# Mutating a minibinder against a putative ArsR family regulator

The target is a putative ArsR family transcriptional regulator from Actinomycetes.

Target sequence: MRTLPQPHPQDFDLATVLHALGDPVRLQLLRLLAADGETTCSPEGLAVPRSTLSNHWRILREAGITSTRTSGRTRLVTLRRTELDARFPHLLDAVLTAPPAVRRETTDEPSPFEANPATVSDPRTTLAP

Starting binder sequence: SAVDGQRFLLGELPRRARIMAARAILRNNRRELRRIEGREGMERKGRRLQREARVARETLANA

Structure prediction before any mutation:
Amino acid sequence: MRTLPQPHPQDFDLATVLHALGDPVRLQLLRLLAADGETTCSPEGLAVPRSTLSNHWRILREAGITSTRTSGRTRLVTLRRTELDARFPHLLDAVLTAPPAVRRETTDEPSPFEANPATVSDPRTTLAP
Amino acid sequence: SAVDGQRFLLGELPRRARIMAARAILRNNRRELRRIEGREGMERKGRRLQREARVARETLANA
């Protein structure tokens, strides 16, 4: 298994990171990685051509946001969260732990098994932060 | 550009998260501006950091 080229954490640059996160598809990919931990390069539920998706993964990798491991045709992507948090404290948390504004009004059903948004499947409270 | 990406990212976040992200950007930019203070050859990076900080401050003022 081989890791594709990626920047050393000392070379992380906030401008590059902000550019990489400044796209709706890449934000979706980031949220998927945060929820699932590790994913393939072809996640379900994205209506994006494979070549376009591959370019999005490359931009995230070259910014230092993700790491990609390969074995033959298999590519596994992970979030470099610890390294990003060390370099840019609180930034990724702000992006990942808040409900996305884009999904707030279009549908109230985050899962076909549950009729309600994430706050209903969480027994703590009905009020989101 | 990086400033364009920053504006898009902040605009996609709900208000609370947008404030948190803008504050995180300002924390980083203040730290980086201190690191490069007085060093030769850092004028372009300094100007970029100040632009990023200005966008973050505008975001906080308008939130």
């Amino acid at each position: 298994m081989r890791t594709l080229p990626q920047p050393h954490p000392q070379d992380f640059d906030l401008a590059t990171v902000l550019h990489a996160l400044g796209d709706p598809v890449r934000l979706q990919l980031l949220r998927l990685l945060a929820a699932d931990g590790e994913t393939t390069c072809s996640p379900e539920g994205l209506a994006v051509p494979r070549s376009t998706l591959s370019n999005h993964w490359r931009i995230l990798r070259e910014a230092g946001i993700t790491s990609t491991r390969t074995s033959g045709r298999t590519r596994l992507v992970t979030l470099r969260r610890t390294e990003l948090d060390a370099r840019f404290p609180h930034l990724l948390d702000a992006v990942l732990t808040a409900p996305p504004a884009v999904r707030r009004e279009t549908t109230d059903e985050p899962s076909p098994f549950e009729a309600n948004p994430a706050t209903v499947s969480d027994p703590r409270t009905t009020l989101a932060p | 550009s990086a400033v364009d990406g920053q504006r898009f990212l902040l605009g996609e976040l709900p208000r609370r998260a947008r404030i948190m992200a803008a504050r995180a950007i300002l924390r980083n930019n203040r730290r980086e501006l201190r690191r490069i203070e007085g060093r030769e050859g850092m004028e372009r990076k300094g100007r970029r950091l100040q632009r990023e900080a200005r966008v973050a401050r505008e975001t906080l003022a308008n939130a």

Every structure and every effect on binding described here is predicted by computation, not measured.

1. The first candidate, E52I, scores far below the starting design, which remains the incumbent. E52, in the binder's third helix, only grazes target L14 and A15. Isoleucine might seem a natural partner for these nonpolar residues, yet with it the binder cannot be placed reliably. A β-branched side chain may fit this helical site less well than flexible glutamate.

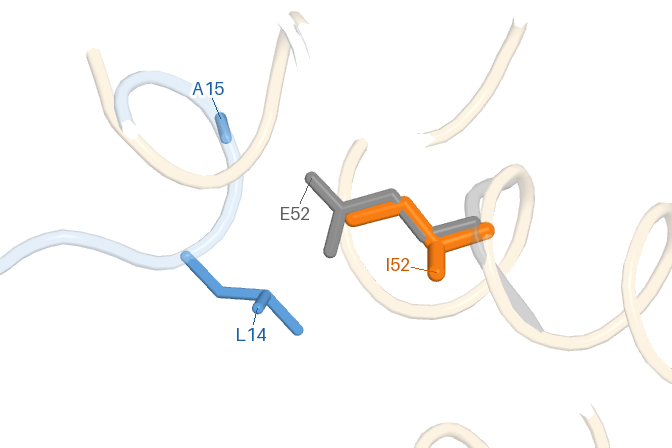
E52I overlaid on the incumbent's pose near target L14 and A15, with the old side chain gray, the new one orange and target residues blue. In every panel, a dashed line is a polar contact in that particular model; the description keeps to bonds found in a majority of the models.

2. A21F scores below the incumbent. In the binder's second helix, A21 scarcely reaches target L91 and A94. Phenylalanine presses against both, as well as target L18 and V95, and binder E52 now meets L18 too. The added contact brings no benefit, perhaps because a large side chain crowds the helix against the target.

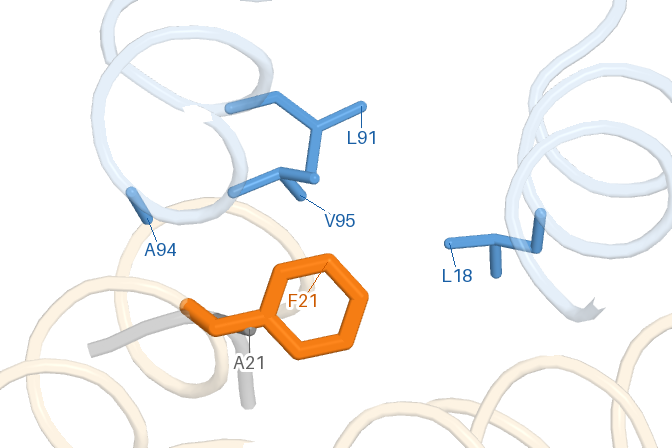
A21F among target L18, L91, A94 and V95.

3. With F8R+P14F, the candidate scores far below the incumbent. F8, in the binder's first helix, lies across target G22, D23 and P24, while binder loop residue P14 rests on target P99. The mutant has no dependable pose. Trading a flat ring for a charge could spoil the first contact, and losing proline could loosen the loop, but the effects cannot be separated.

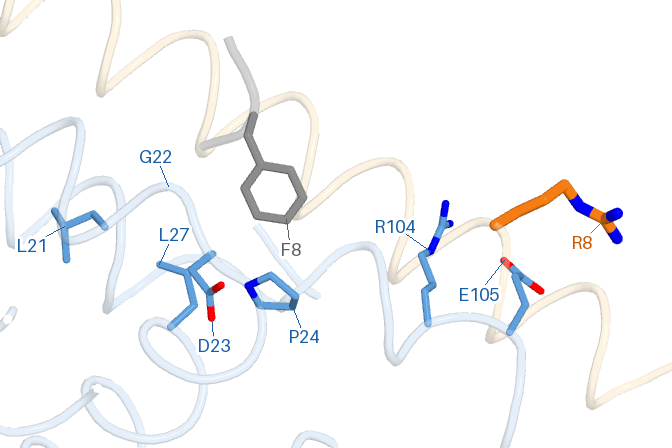
F8R overlaid on the incumbent's pose, near target L21, G22, D23, P24 and L27.

4. A17W scores far below the incumbent. Binder A17, in the second helix, sits against target A98, and two alanines allow a very close approach. Tryptophan leaves the binder's placement uncertain, suggesting that there is no room for its ring.

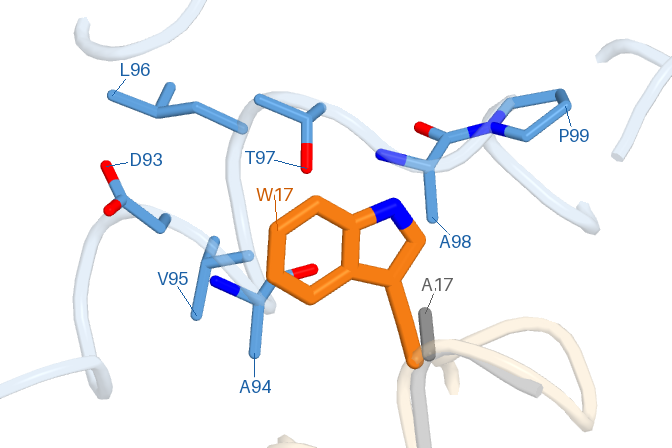
A17W superimposed on the incumbent's pose beside target D93 through P99.

5. The pair Q6V+E12Y scores below the incumbent. Both sites are in the binder's first helix, where Q6 leans on target L18 and E12 on target L27. More hydrophobic side chains could in principle suit these leucines, but no reliable complex emerges, and either mutation may be responsible.

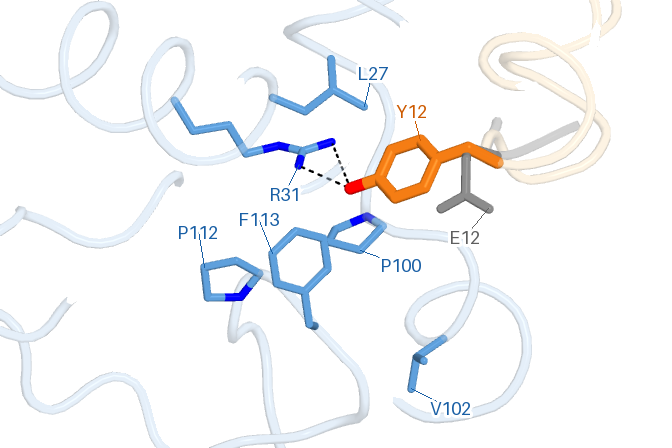
E12Y with nearby target residues, including L27, R31, P100 and V102.

6. R31V+E32Q yields a candidate that scores below the incumbent. In the binder's second helix, R31 hydrogen-bonds to the backbone of target R87 despite their like charges, and E32 brushes the same residue. Valine removes the repulsion but cannot make that side-chain hydrogen bond, while glutamine gives up a complementary charge. The new pose is too uncertain to show which matters.

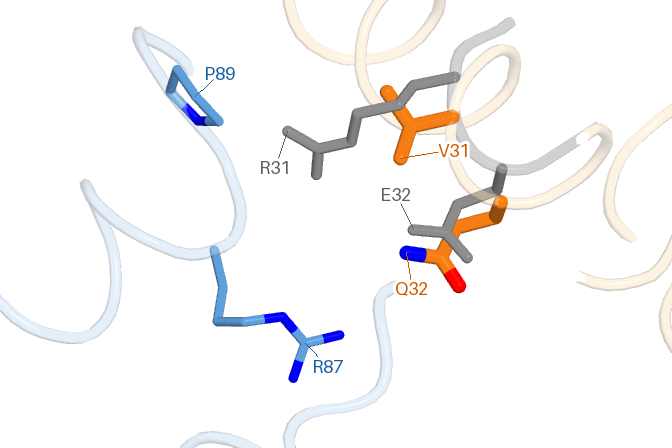
R31V+E32Q near target R87 and P89.

7. A17L scores far below the incumbent. The close contact of binder A17 with target A98 again gives way to an unresolved complex. Leucine is smaller than tryptophan and favors helices, so excess bulk is the likelier explanation.

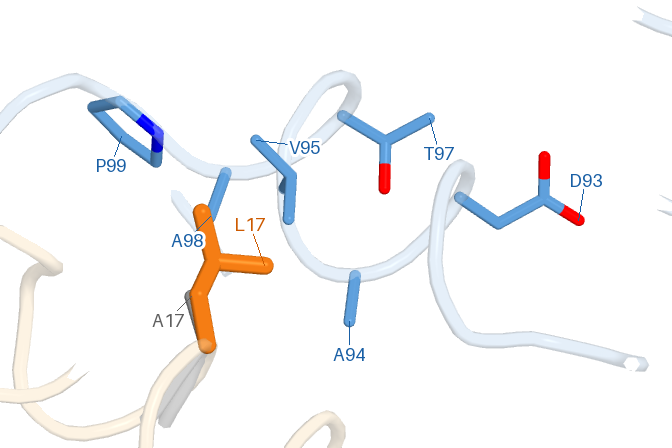
A17L placed on the incumbent's pose, with target A94, V95, A98 and P99 among its neighbors.

8. The candidate carrying A17T scores far below the incumbent. Even this modest enlargement opposite target A98 leaves no trustworthy pose. Aromatic, aliphatic and small polar replacements have all fared badly, which suggests that binder position 17 has space for little more than a methyl group.

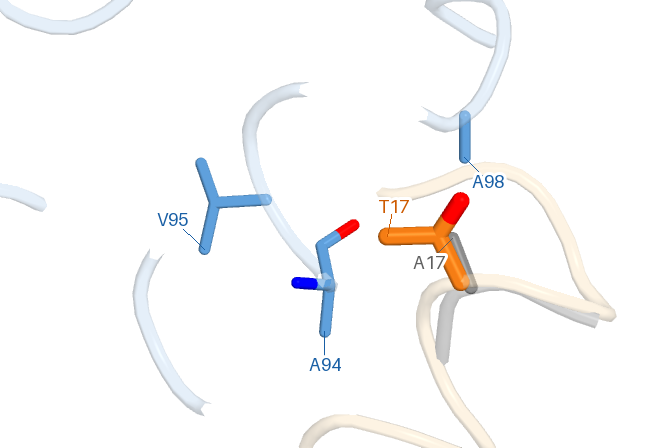
A17T overlaid on the incumbent's pose beside target A94, V95 and A98.

9. N29A+G46R scores far above the incumbent and takes its place. Binder N29, in the second helix, only skims target L14, and A29 makes no lasting target contact. Neither does glycine or arginine at position 46 in the third helix, so direct contacts do not explain the gain. Alanine and arginine favor helices more than asparagine and glycine do, and may steady the binder's fold, though neither mutation can be credited alone.

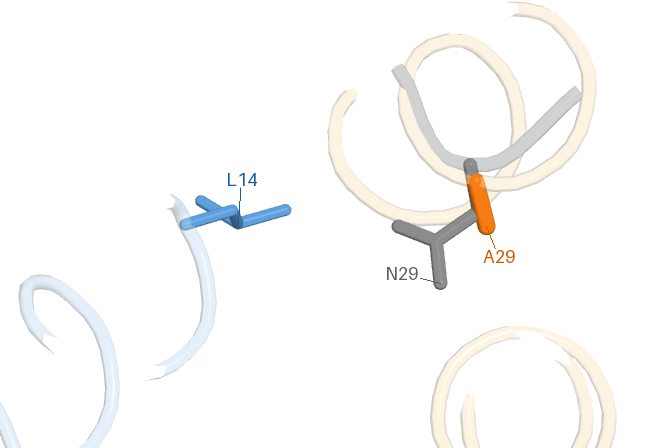
N29A beside target L14.

10. Added to the new incumbent, R35E scores below it. Neither side chain at this second-helix position holds a contact with the target. The binder nevertheless shifts, and its A2 loses contact with target A15. The charge reversal may act indirectly, through the balance of charges on the binder.

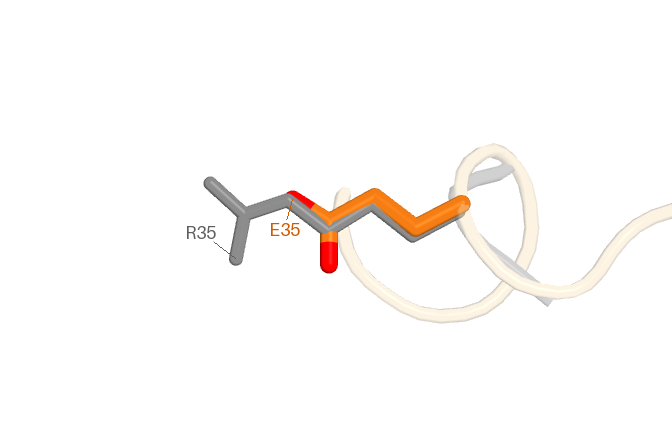
R35E, with the incumbent binder superimposed on the new pose.

11. Q6W+M20L scores far below the incumbent. Binder Q6 lies against target L18, and M20, in the second helix, against target A94. With a bulky ring at one site and a branched chain at the other, the binder has no well-defined placement. Either change could disturb the fit of a slender, flexible side chain.

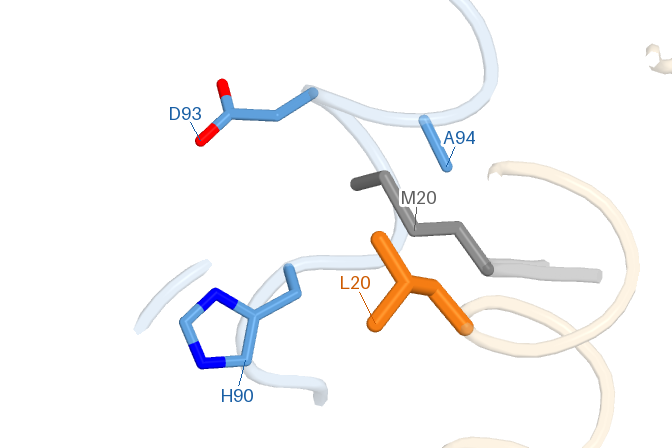
M20L near target H90, D93 and A94.

12. On its own, M20Y scores far below the incumbent. Where methionine rested on target A94, tyrosine gives no convincing arrangement. As may also be true of leucine, its wider shape probably adapts to this surface less readily than an unbranched chain.

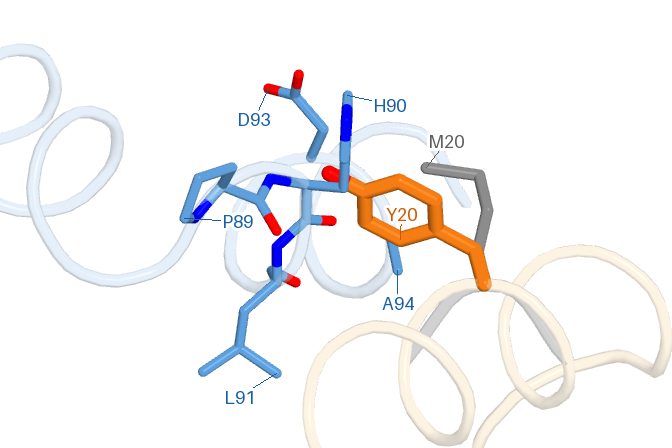
M20Y set on the incumbent's pose near target P89, H90, L91, D93 and A94.

13. The combination R35E+E52I scores far below the incumbent. Binder E52 lies against target L18 in this incumbent, whereas I52 meets target F88 in a different pose. Binder position 35 still has no stable contact. Since R35E alone costs less, isoleucine appears to add to the penalty, in keeping with the first candidate.

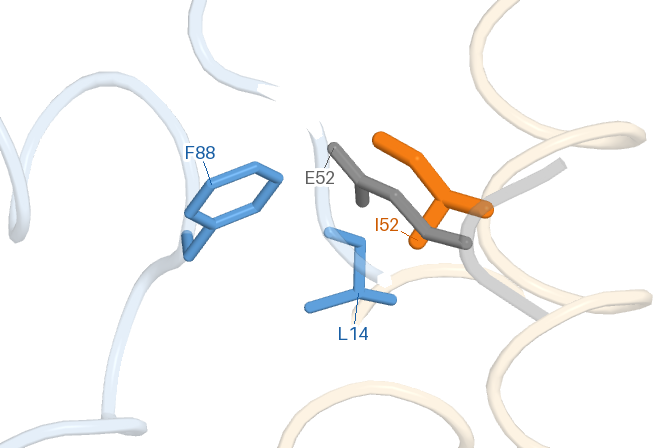
E52I near target L14 and F88, with the incumbent binder overlaid on the new pose.

14. A24T scores far below the incumbent. In the binder's second helix, A24 nestles against target H90 and L91. Threonine instead contacts target F88 and hydrogen-bonds to the backbone of target P89, while target A94 exchanges binder M20 for binder A17. The larger side chain seems to displace the helix, at a cost the hydrogen bond does not repay.

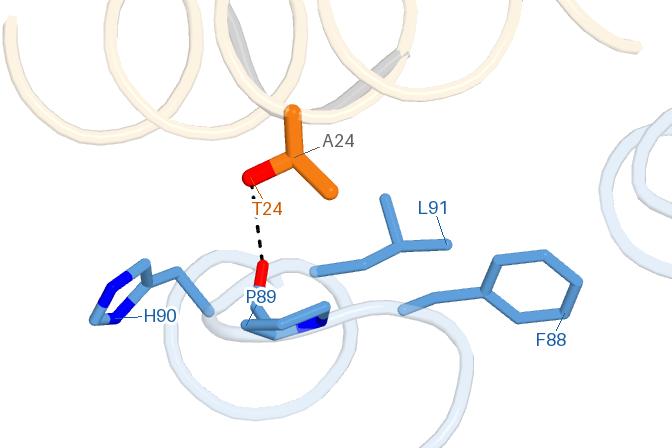
A24T beside target F88 through L91, with the incumbent binder superimposed on the new pose.

15. With R48K, the design scores far below the incumbent. Binder R48, in the third helix, forms a salt bridge with target D13. Lysine keeps the bridge and adds contact with target A15, so the contacts leave the loss unexplained. Preserving a charge does not ensure an equivalent design.

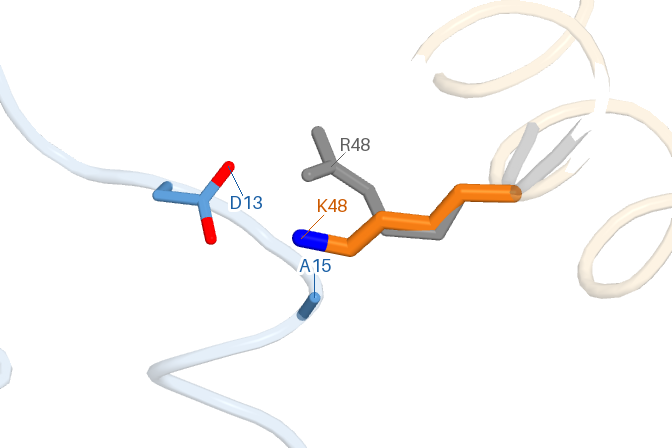
R48K near target D13 and A15, with the incumbent binder overlaid on the new pose.

16. N28A scores above the incumbent and is carried forward with N29A+G46R. Both asparagine and alanine at this second-helix site sit against target L14 and F88, and binder E52 now also settles against L14. Alanine plausibly suits this hydrophobic patch because it avoids burying a polar amide, and it also favors the helix.

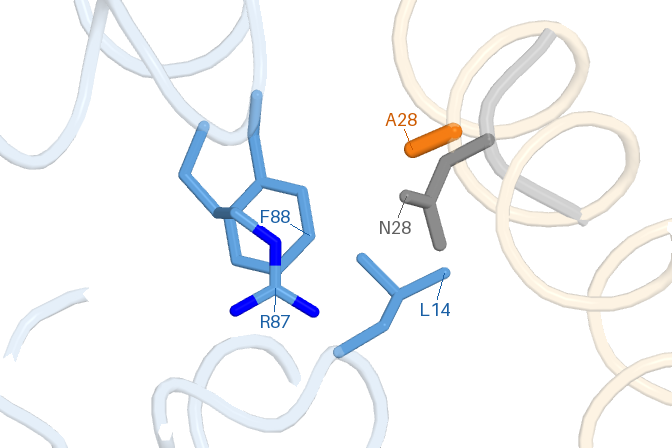
N28A beside target L14, R87 and F88.

17. P14A+R48V scores far below the updated incumbent. There, binder P14 rests on target A98, and R48 only lightly touches target D13 and A15. The double mutant cannot be positioned with confidence. A looser loop, a lost charge or valine's poor fit to a helix could each contribute.

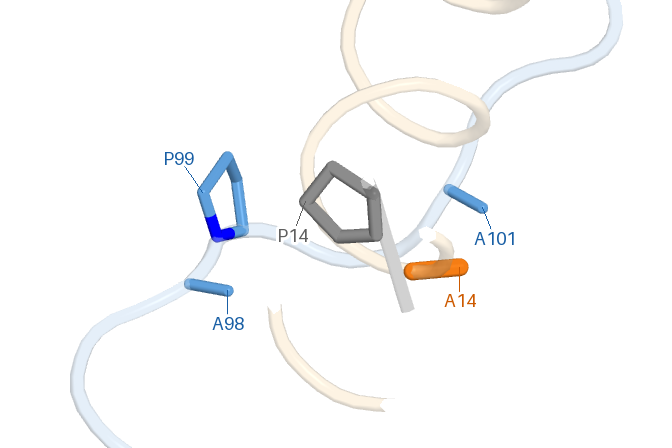
P14A overlaid on the incumbent's pose near target A98, P99 and A101.

18. The candidate with A21M+E52Q scores below the incumbent. M21 fills in against target L91, A94 and V95, where alanine made little contact, while Q52 loosens the contact E52 had with target L14, A15 and L18. Elsewhere, binder L9 trades target L27 and V95 for G22, binder I25 loses target L91, and binder R27 gains target P89. Bulk at position 21 may again be unhelpful, but its share cannot be separated from that of E52Q.

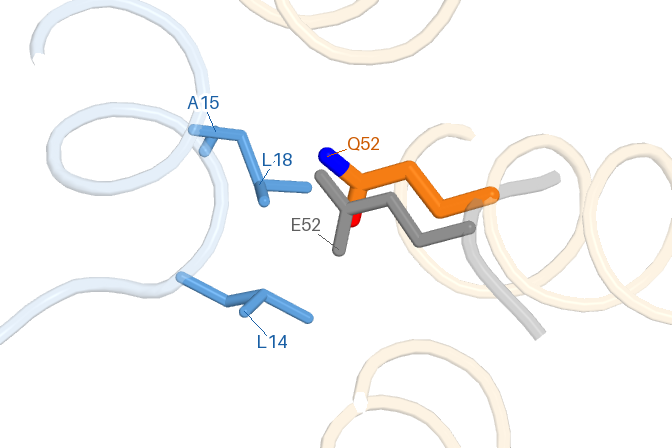
E52Q beside target L14, A15 and L18.

The best design of the series is candidate 16, which carries N28A+N29A+G46R. It scores far above the starting design, and its interface is predicted with confidence.

Final binder sequence: SAVDGQRFLLGELPRRARIMAARAILRAARRELRRIEGREGMERKRRRLQREARVARETLANA

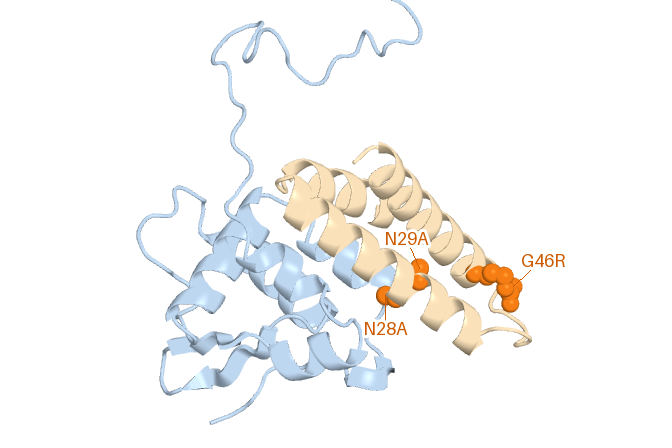
The final complex, with the target pale blue, the binder pale orange and the side chains that differ from the start as orange spheres.

For this target, the predictions favor a closely fitted, largely nonpolar interface. In the binder's first helix, A2 meets target A15, Q6 meets target L18, the ring of F8 covers target G22 to P24, and aliphatic L9 contacts target L21, L27 and V95. The binder's loop proline, P14, rests on target A98. In the second helix, flexible M20 lies on target A94, and hydrophobic I25 on target L18 and L91. Around them, alanine is the preferred residue among those tried at binder positions 17, 21, 24 and 28.

Charged side chains complete the modelled interface. Binder R31 hydrogen-bonds to the backbone of target R87, binder E32 forms a salt bridge with that arginine, and binder K45 pairs with target D13. Binder E52 lies along target L14, A15 and L18, where glutamate is favored over isoleucine despite the nonpolar neighbors. The predictions also favor keeping binder R35 and R48, together with the helix-forming pair A29 and R46. They argue against enlarging the alanines that face the target, replacing M20 with a ring, or accepting a mutation merely because it adds contacts.